# Reshaping a Binder Against a Ferritin-Like Domain Protein

The binder in this exercise covers a helical face of its target, a patch where oily side chains sit among charged and polar ones. The target is a ferritin-like domain-containing protein from Myxococcota, and the binder is a minibinder of 75 residues. Every structure here is a computed model, and every change in binding reflects how a structure prediction model rates the variant's interface; nothing has been measured.

Target sequence: MPVDPSLEPTRRRHAAQLWTMRAHAELEAAARFSRFADELAKLDAPAQVIELAQSAAVDERRHQVRCDELVAYFGGEPSGAREQPAKPLRCDLTEPRERMLYEVVSMSCVTESLSTALLLEIQTRCEDPRVRAVVHEIVRDEVQHARLGWLHLAHEARRGPSLAWLGSRLPAMLRGTLDTPELFADGPGAGDQLDGLGGLPRANRREIFVQCLTEVVFPGLAHSGVDTSAAQAWLDQLNTRPG

Starting binder sequence: MDIFELADLFIEFLKEHRDELGIDEYDLFDEDFLGNFDEVFDKFVEYVNKNDDDRKVTRRDFFKVLLLLIARYAI

A model of the two together, with the target as the first chain:
Amino acid sequence: MPVDPSLEPTRRRHAAQLWTMRAHAELEAAARFSRFADELAKLDAPAQVIELAQSAAVDERRHQVRCDELVAYFGGEPSGAREQPAKPLRCDLTEPRERMLYEVVSMSCVTESLSTALLLEIQTRCEDPRVRAVVHEIVRDEVQHARLGWLHLAHEARRGPSLAWLGSRLPAMLRGTLDTPELFADGPGAGDQLDGLGGLPRANRREIFVQCLTEVVFPGLAHSGVDTSAAQAWLDQLNTRPG
Amino acid sequence: MDIFELADLFIEFLKEHRDELGIDEYDLFDEDFLGNFDEVFDKFVEYVNKNDDDRKVTRRDFFKVLLLLIARYAI
């Protein structure tokens, strides 16, 4: 059943664009988690971590379908999203174990935690029950996608070698997440027009970014021995911290 | 009550209700917890209200506590 025809046409088109962008992002994530499962298995990661990565890939494919249902609901054309092989994140590390940990921390510990925090706020603002239901399904699964990264980080921390080397690389991870269109960057979801329909105004998104980093991500990284001082300095320079 | 205090309270809640909820505080995300998610949230809200009637725990607070526990304790 299509959205109420009284929804302003520009808002409707922008909502369809937002959920189209998310549909593509979900399949990109599915491919990434599939690759993570394969690479983690090669590194003899705990079975639980591998299983969470496999499950996350399945979840993301289901999320893409939910996103396309919302695209149709808002009167848009099917997203055309298709899964393509994931590419490794660029980094200057040569050891396979370090490269995988860098990617897991960046995409799961940092990005999935921040995505969850963002979607939680979006869920509380959803005025449309169809949109709210989709956001709820996604956010529930995102907790486990973040959990994957924290479990793997903890496993690597217990292995013995210091993880302090990750600290200098945190600002690049944070910038990457901040600049991601479907999450925190300026784009279809950033305008006030989509508040209540799956978007969130810029000021609110920035507030969520800072809060999740200070309350969840930095404490979690520090607990596992990752030095967060460079990340905190980077965050302070954004002038997003009160007082 | 800040997020860290709320997380500590949730751990105590789990210890006191583990048999009733069918969950283990060391394996928070087992099949029984995920199947009972809304029930766990409702009972935690009641638990907090018994200890601080002025505190309003939202679903957002609950998810933030879950994220923090995952991140800091690898649960």
């Amino acid at each position: 059943m299509p959205v109420d025809p009284s929804l302003e046409p520009t808002r409707r088109r922008h909502a369809a664009q937002l959920w189209t962008m998310r549909a593509h992002a979900e399949l990109e994530a599915a491919a990434r988690f599939s690759r993570f499962a394969d690479e983690l298995a090669k590194l003899d990661a705990p079975a639980q971590v591998i299983e969470l990565a496999q499950s996350a890939a399945v979840d993301e494919r289901r999320h893409q379908v939910r996103c396309d249902e919302l695209v149709a609901y808002f009167g848009g054309e099917p997203s055309g999203a298709r899964e393509q092989p994931a590419k490794p994140l660029r980094c200057d590390l040569t050891e396979p174990r370090e490269r995988m940990l860098y990617e897991v921390v960046s995409m799961s510990c940092v990005t999935e935690s921040l995505s969850t925090a963002l979607l939680l706020e979006i869920q509380t603002r959803c005025e449309d029950p169809r949109v709210r239901a989709v956001v709820h399904e996604i956010v529930r699964d995102e907790v486990q996608h973040a959990r994957l990264g924290w479990l793997h980080l903890a496993h690597e921390a217990r292995r013995g070698p210091s993880l302090a080397w990750l600290g200098s690389r945190l600002p690049a991870m944070l910038r990457g997440t901040l600049d991601t269109p479907e999450l925190f960057a300026d784009g279809p979801g950033a305008g006030d027009q989509l508040d209540g329909l799956g978007g969130l105004p810029r000021a609110n998104r920035r507030e969520i970014f800072v809060q999740c980093l200070t309350e969840v991500v930095f404490p979690g990284l520090a607990h596992s021995g990752v030095d967060t001082s460079a990340a905190q300095a980077w965050l302070d320079q954004l002038n997003t911290r009160p007082g | 009550m800040d997020i860290f205090e709320l997380a500590d309270l949730f751990i105590e809640f789990l210890k006191e209700h583990r048999d009733e909820l069918g969950i283990d505080e060391y394996d928070l995300f087992d099949e029984d917890f995920l199947g009972n998610f809304d029930e766990v949230f409702d009972k935690f809200v009641e638990y907090v209200n018994k200890n601080d009637d002025d505190r309003k725990v939202t679903r957002r607070d609950f998810f933030k506590v879950l994220l923090l526990l995952i991140a800091r304790y690898a649960i």

In the starting model, the binder's third helix does much of the work. Its Phe63 sits against target Leu120 and Val143, Leu67 against Thr116 and Val216, and Ile70 against Arg147 and Trp150. Lys64 forms a salt bridge with target Glu215, and Arg60 forms one with Glu121. On the first helix, Ile3 meets Glu215 and Phe4 meets Pro219. Phe29, in a loop, covers Gln144 and Arg147.

Each design below is compared with the parent sequence, meaning the best design so far. Try to guess each answer before reading it.

## 1. Phe63, Leu67 and Arg72

Good or bad for binding: Phe63 to Met, Leu67 to Asn and Arg72 to Lys, all on the third helix?

Result: Bad, by prediction, and the parent sequence stays as it is. Met63 keeps Leu120 but loses Val143, and Asn67 keeps Val216 but loses Thr116. Lys72 gives up Pro219 for His223, while its backbone hydrogen bond to His223 survives. Polar Asn probably suits this oily spot less well than Leu, though the three effects can't be separated.

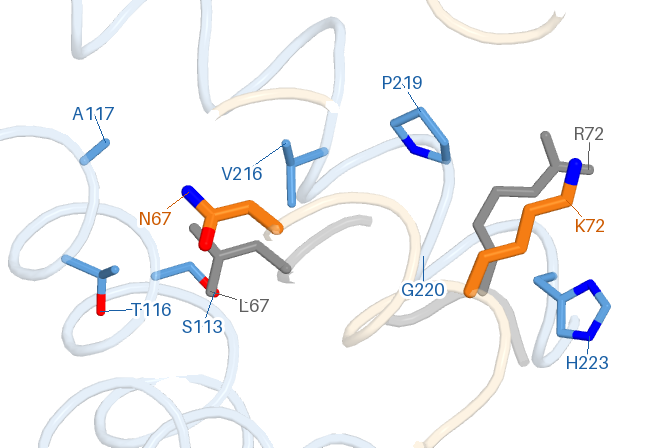
Leu67 to Asn and Arg72 to Lys near target Thr116, Val216, Pro219 and His223, with the old side chains gray, the new ones orange and the target's residues blue. Dashes in these pictures mark polar contacts in a single prediction; the text goes by what most predictions agree on, which may be fewer bonds.

## 2. Phe4 and Phe63

Is replacing Phe4 with Met on the first helix, and Phe63 with Tyr on the third, likely to strengthen binding?

Result: No, the pair is probably neutral, so the parent sequence is kept. Met4 loses the contact with Pro219, but Tyr63 still rests on Leu120 and Val143, perhaps because it keeps an aromatic ring. Elsewhere, the binder's Asp27 gains a salt bridge with target Arg147, which may offset the loss.

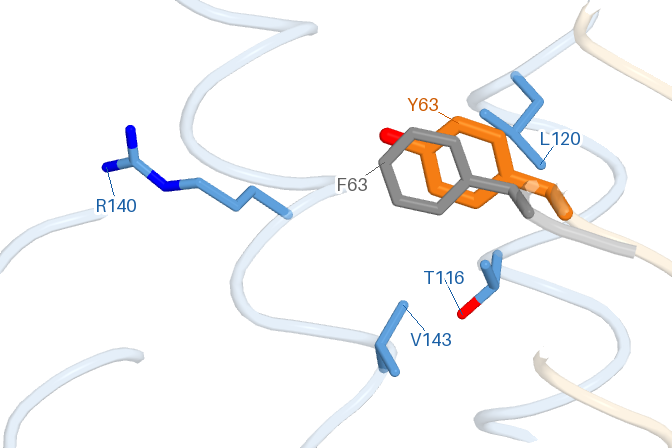
Phe63 to Tyr beside target Leu120, Arg140 and Val143.

## 3. Lys64, Leu68 and Ile70

Does combining Lys64 to Ser, Leu68 to Lys and Ile70 to Leu, all on the third helix, make this binder stickier to the target?

Result: No, less sticky, according to the model, and the parent sequence stands. Ser64 loses the salt bridge with Glu215 and only grazes Val216. Lys68 no longer reaches Pro219, and its other contacts are as faint as Leu68's were. Leu70 keeps Arg147 but trades Trp150 for Val143. The missing charge at position 64 is a likely contributor, since Ser cannot pair with Glu215 as Lys does.

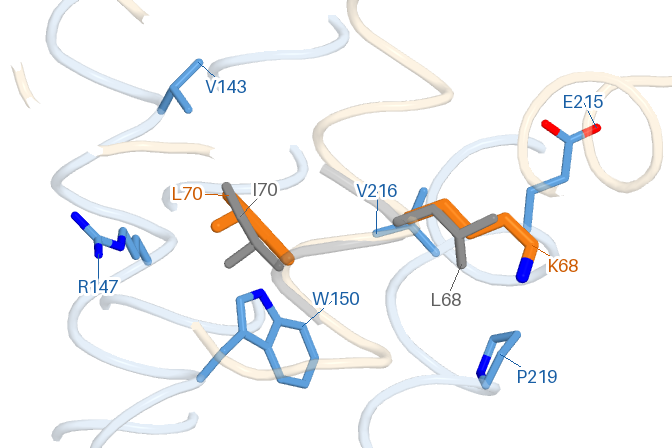
Leu68 to Lys and Ile70 to Leu near target Val143, Arg147, Trp150 and Val216.

## 4. Phe29, Glu31 and Gly35

Would one anticipate the variant with Phe29 to Ser in a loop, and Glu31 to His and Gly35 to Asp on the second helix, to bind the target less well than the parent sequence?

Result: No; much better binding is predicted. Ser29 keeps Gln144 and swaps Arg147 for Val143. His31 and Asp35 replace residues that had no lasting contact: His31 now hydrogen-bonds to Arg140 and Asp141, and Asp35 forms a salt bridge with Arg140. Asp27 also pairs with Arg147, and Leu34 reaches Arg140 and Val143. Ile70 loses Trp150, and Ile75 loses its backbone hydrogen bond to Arg147. Placing a negative charge near Arg140 plausibly helps, but the three replacements are not tested apart. All three carry forward into the new parent sequence.

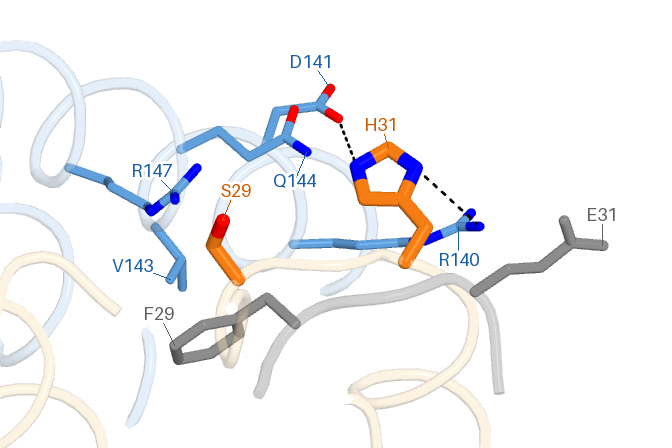
Phe29 to Ser and Glu31 to His near target Arg140, Asp141, Gln144 and Arg147, with the old binder laid onto the new pose.

## 5. Leu67, Leu68 and Arg72

Tell me whether Leu67 to Lys, Leu68 to Phe and Arg72 to Tyr, all on the third helix, together leave the binder binding the target better or worse than the parent sequence.

Result: Much worse, by prediction, and the parent sequence is unchanged. In the parent, Leu67 lies against Thr116 and Val216, Leu68 against Val216 and Pro219, and Arg72 against Pro219 and His223. The model finds no dependable placement for the variant, so its new contacts cannot be read. A charged Lys in place of oily Leu67 may be part of the trouble, but no single replacement can be blamed.

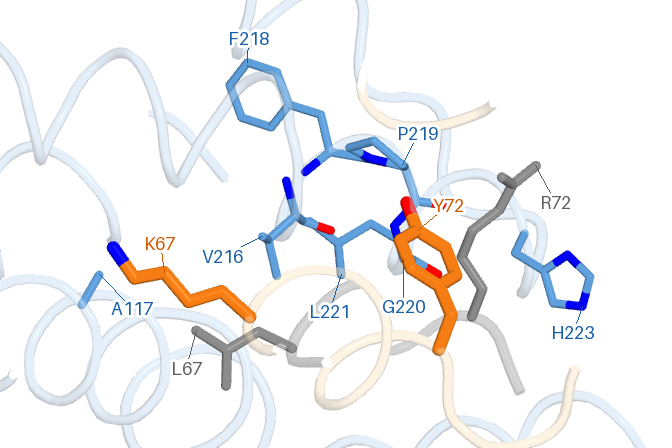
Leu67 to Lys and Arg72 to Tyr near target Val216, Pro219 and His223, with the variant laid onto the earlier design's pose.

## 6. Ile3, Phe63 and Ile70

Does changing Ile3 to Phe on the first helix, with Phe63 to Tyr and Ile70 to Gln on the third, give this binder better affinity for the target than the parent sequence has?

Result: No, the predicted affinity is much poorer, and the parent sequence remains. Phe3 still meets Glu215. Tyr63 keeps Leu120 and Val143 but loses Thr116. Gln70 stays on Arg147 and adds a hydrogen bond to the backbone of Val143. Ser29 loses Val143 while gaining a hydrogen bond to Arg147, and Tyr73 lets go of His223. These mixed contacts do not explain so large a drop.

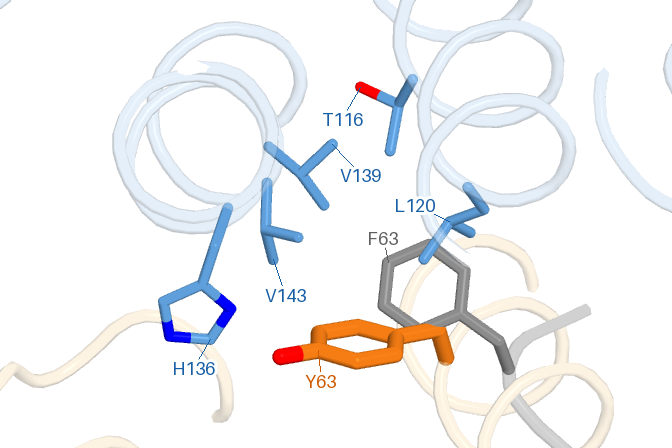
Phe63 to Tyr beside target Thr116, Leu120 and Val143.

## 7. Leu34 and Arg72

Good or bad for binding: Leu34 to Ile on the second helix with Arg72 to Lys on the third?

Result: Good, by prediction, and both replacements join the parent sequence. The contacts do not show why. Ile34 keeps Arg140 but loses Val143, and Lys72 keeps His223, including the backbone hydrogen bond, but loses Pro219. The same Arg72 to Lys change was part of the first design, which the model rated worse than its parent, so its value may depend on its companions.

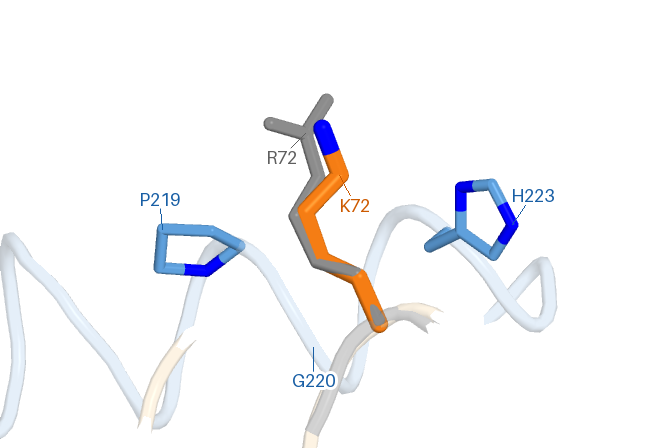
Arg72 to Lys near target Pro219, Gly220 and His223.

## 8. Phe63 and Ile70

Is Phe63 to Met with Ile70 to Thr, both on the third helix, likely to strengthen binding?

Result: No, it probably weakens it greatly, so the parent sequence holds. Met63 keeps Leu120 and gains Ala117 but loses Thr116 and Val143. Thr70 keeps Arg147 and adds Val143. In the nearby loop, Tyr26 loses its backbone hydrogen bond to Arg147. Met lacks Phe's aromatic ring, which may matter here, though Thr70 could share the blame.

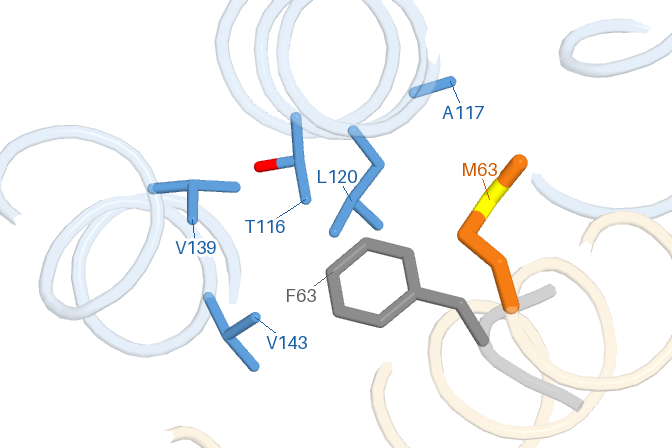
Phe63 to Met near target Thr116, Ala117, Leu120 and Val143.

## 9. Val40, Ile70 and Lys72

Does the set Val40 to Ile on the second helix, with Ile70 to Thr and Lys72 to Leu on the third, make this binder stickier to the target?

Result: No, less sticky, the model suggests, and the parent sequence is retained. Position 40 has no lasting contact before or after. Thr70 still meets Arg147, and Leu72 keeps both of Lys72's contacts with His223. The visible loss is in the loop, where Asp27 gives up its salt bridge with Arg147. Losing that charge pairing may contribute, but the contacts do not settle the cause.

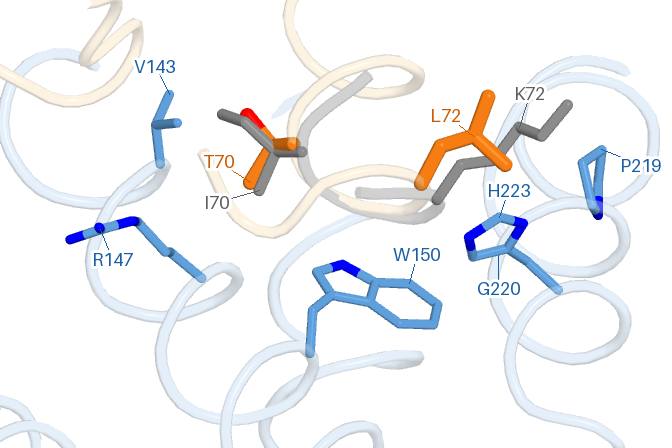
Ile70 to Thr and Lys72 to Leu near target Val143, Arg147, Trp150 and His223.

## 10. Asp30, Lys64 and Ile70

Would one anticipate the variant with Asp30 to Ser in a loop, and Lys64 to Arg and Ile70 to Thr on the third helix, to bind the target less well than the parent sequence?

Result: Yes, much weaker binding is predicted, and the parent sequence stays. Ser30 grazes Gln144 just as Asp30 did, and Thr70 keeps Arg147. Arg64 retains the salt bridge with Glu215 but loses the hydrogen bond to Gln211. Nearby, Phe63 loses Thr116 and Val143. Positive charge alone is apparently not enough at position 64, though the replacements are not separated.

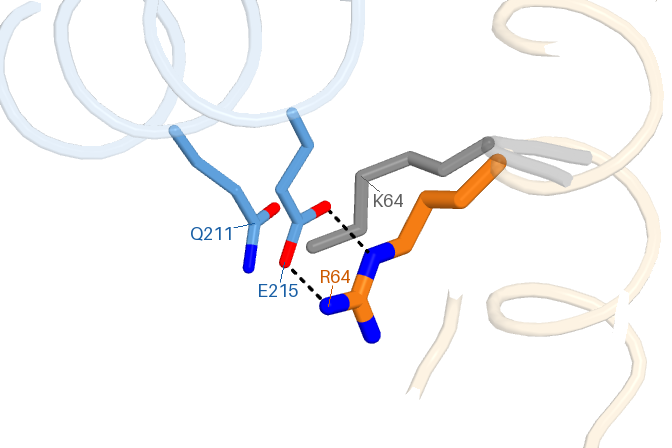
Lys64 to Arg near target Gln211 and Glu215.

## 11. Arg59, Phe63 and Lys72

Tell me whether Arg59 to Glu, Phe63 to Ile and Lys72 to Phe, all on the third helix, leave the binder binding the target better or worse than the parent sequence.

Result: Much worse, by prediction; the parent sequence is not altered. Glu59 gains hydrogen bonds to Gln123 and His136, and Phe72 adds Pro219 while keeping His223. Ile63, however, holds only Leu120, losing Thr116 and Val143. Ile is smaller than Phe and has no aromatic ring, which may outweigh the gains.

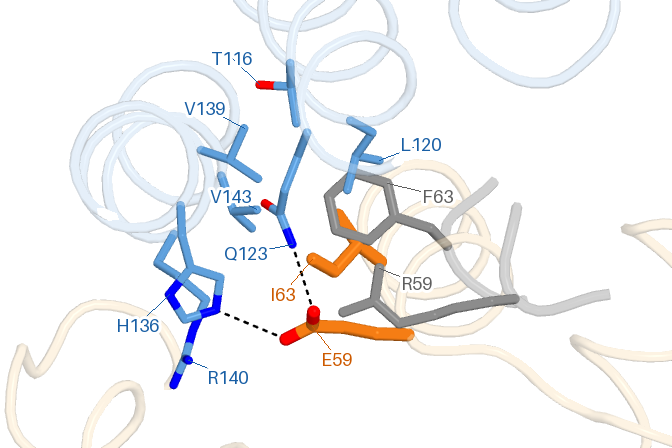
Arg59 to Glu and Phe63 to Ile near target Leu120, Gln123, His136 and Val143.

## 12. Lys72 and Ile75

Does Lys72 to Leu on the third helix, with Ile75 to Arg in the tail after it, give this binder better affinity for the target than the parent sequence has?

Result: No, about equal affinity is predicted, so the parent sequence is kept. Leu72 again keeps the His223 contacts. Arg75 lightly touches Gln48, Arg147 and Leu151. Asp27 loses its salt bridge with Arg147, while Ser29 gains a backbone hydrogen bond to Gln144 and Ala74 gains Trp150. The gains and losses may roughly cancel.

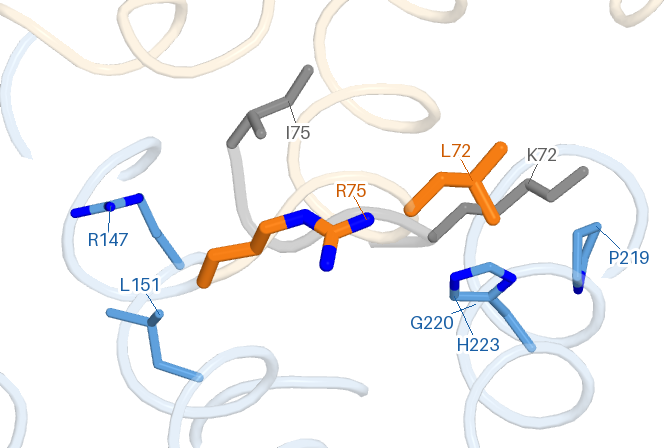
Lys72 to Leu and Ile75 to Arg near target Arg147, Leu151 and His223.

## 13. Tyr26, Ile34 and Ala71

Good or bad for binding: Tyr26 to Trp in a loop, Ile34 to Gln on the second helix and Ala71 to Gln on the third?

Result: Bad, and by a wide margin in the prediction; the parent sequence stands. Trp26 loses the backbone hydrogen bond to Arg147, and Gln34 loses Arg140. Ser29 also lets go of Val143 and Gln144. Gln71 keeps Trp150 and adds Gly220 and a hydrogen bond to the backbone of Val216, which evidently does not compensate. Polar Gln may suit position 34 less well than an oily side chain, but the trio is tested only together.

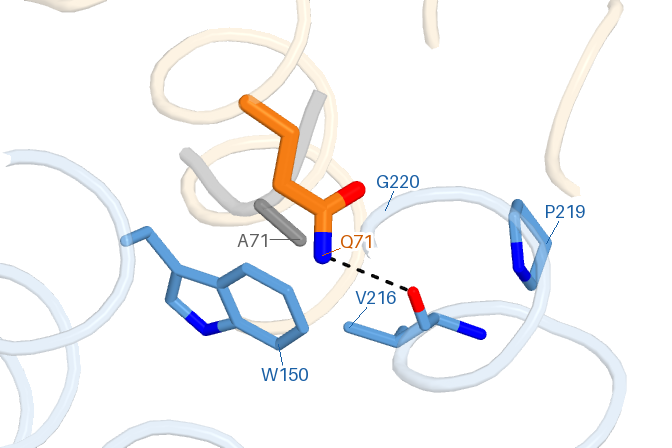
Ala71 to Gln near target Trp150, Val216 and Gly220.

## 14. Phe4, Leu68 and Ile75

Is the set Phe4 to Ile on the first helix, Leu68 to Tyr on the third and Ile75 to Gln in the tail likely to strengthen binding?

Result: No, it probably weakens it greatly, and the parent sequence is unchanged. Ile4 loses Pro219, Tyr68 keeps Pro219 but loses Val216, and Gln75 gains a backbone hydrogen bond to Arg147. Tyr73 also releases His223. Tyr is bulkier than Leu, which may disturb the fit at position 68, but the contacts leave the share of each replacement open.

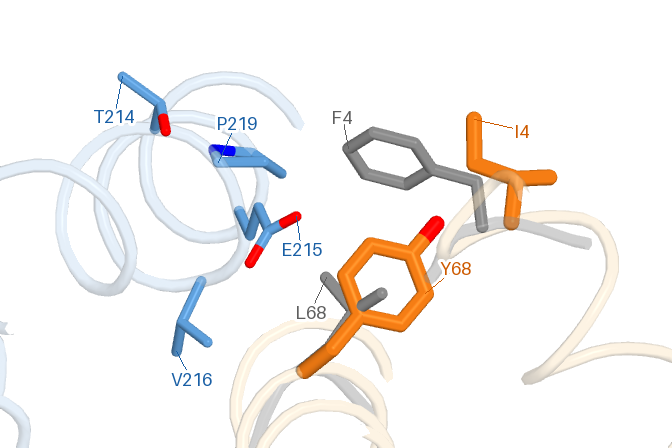
Phe4 to Ile and Leu68 to Tyr near target Glu215, Val216 and Pro219.

## 15. Asp35 and Lys64

Does pairing Asp35 to Glu on the second helix with Lys64 to Gln on the third make this binder stickier to the target?

Result: No, less sticky, by prediction, and the parent sequence remains. Glu35 keeps the salt bridge with Arg140 and adds a hydrogen bond to His136, although neighboring His31 loses its own to Arg140. Gln64 still touches Gln211 but loses Glu215 altogether. Uncharged Gln cannot form Lys64's salt bridge, a likely part of the cost.

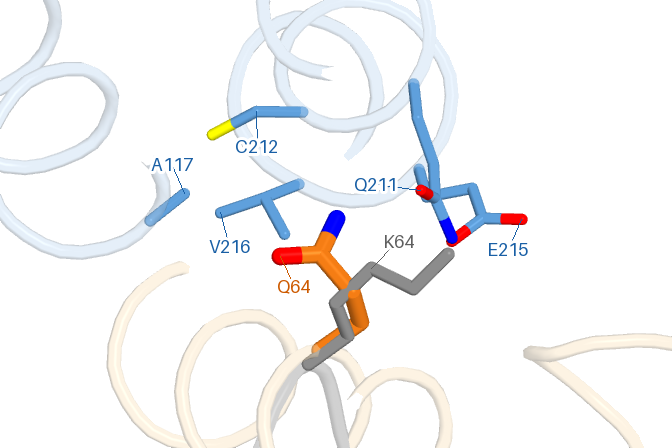
Lys64 to Gln near target Gln211, Glu215 and Val216.

## 16. Asp35 and Ala74

Would one anticipate the variant with Asp35 to Pro on the second helix and Ala74 to Gly in the tail to bind the target less well than the parent sequence?

Result: Yes, much weaker binding is predicted, and the parent sequence holds. Pro35 has no lasting contact, so the salt bridge with Arg140 disappears. Gly74 only brushes Arg147 and Leu151, and Asp27 loses its salt bridge with Arg147. Lost charge pairing is a reasonable explanation, but it does not separate the two replacements.

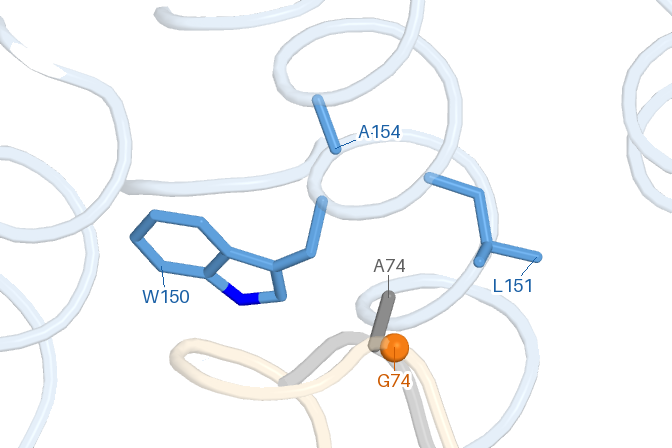
Ala74 to Gly near target Trp150, Leu151 and Ala154.

## 17. Arg60 and Ala74

Tell me whether Arg60 to Ile on the third helix and Ala74 to Trp in the tail leave the binder binding the target better or worse than the parent sequence.

Result: Much worse, by prediction, so the parent sequence is retained. Ile60 swaps a hydrogen bond to Gln211 for contact with Leu120 and Glu121. Trp74 moves from Leu151 to Arg147, and Asp27 loses its salt bridge with Arg147. Ile's side chain cannot hydrogen-bond, which may explain part of the drop.

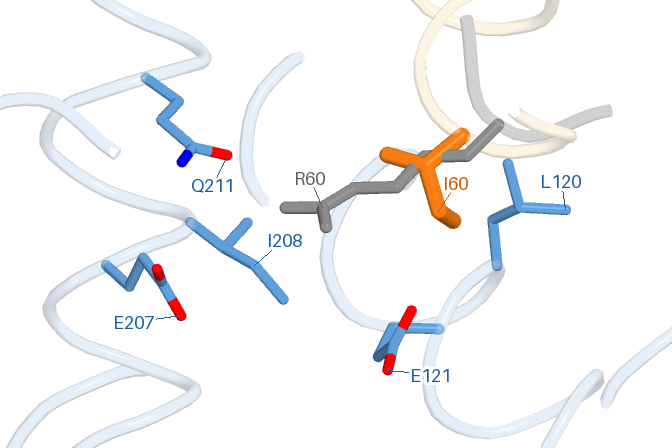
Arg60 to Ile near target Leu120, Glu121 and Gln211.

## 18. His31 and Lys72

Does His31 to Leu on the second helix, with Lys72 to Tyr on the third, give this binder better affinity for the target than the parent sequence has?

Result: No, much poorer affinity is predicted, and the parent sequence stays. His31 had hydrogen bonds to Arg140, Asp141 and Gln144; Leu31 merely skims Gln144. Tyr72 keeps His223 and adds Pro219. Leu cannot replace those hydrogen bonds, a likely reason for the loss, though Tyr72 may also contribute.

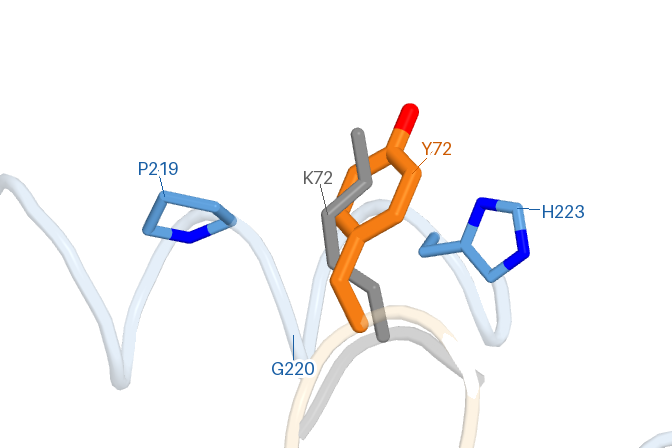
Lys72 to Tyr near target Pro219, Gly220 and His223.

## The best design

The best design by prediction is the seventh, rated far better than the start. It carries Ser29, His31, Ile34, Asp35 and Lys72.

Final binder sequence: MDIFELADLFIEFLKEHRDELGIDEYDLSDHDFIDNFDEVFDKFVEYVNKNDDDRKVTRRDFFKVLLLLIAKYAI

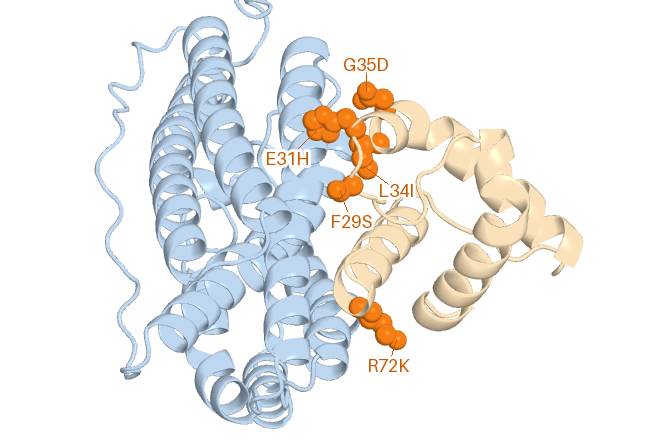
The whole final complex, with the target pale blue, the binder pale orange and the side chains that differ from the start shown as orange spheres.

## What this target wants from a binder

The predictions favor a polar, charge-matched edge around target Arg140, Asp141 and Arg147. Asp35 pairs with Arg140, His31 hydrogen-bonds there, and Asp27 pairs with Arg147. Losing Asp27's salt bridge is not always costly in the model, as design 12 shows.

On the third helix, they favor an aromatic side chain at position 63, facing Thr116, Leu120 and Val143. Phe is the safest choice; Tyr is neutral in one combination and part of a large predicted loss in another. Leu67 and Leu68 should stay oily and close to their present size, against Thr116, Val216 and Pro219. Ile70 is best left alone, since Leu, Gln and Thr all appear only in designs the model rates worse than their parent.

Lys64 suits Glu215 and Gln211, and Ser, Gln and Arg there also appear only in designs rated worse. Lys is the favored choice at position 72 too. Leu is tolerated there once, whereas Phe and Tyr occur only in large predicted losses, despite added contact with Pro219 in two of them.

The predictions advise against removing the polar groups of His31 or Arg60, replacing Asp35 with Pro, or putting Gln at position 34. All of these replacements were tested in company, so each lesson is a lead to test singly, not a settled rule.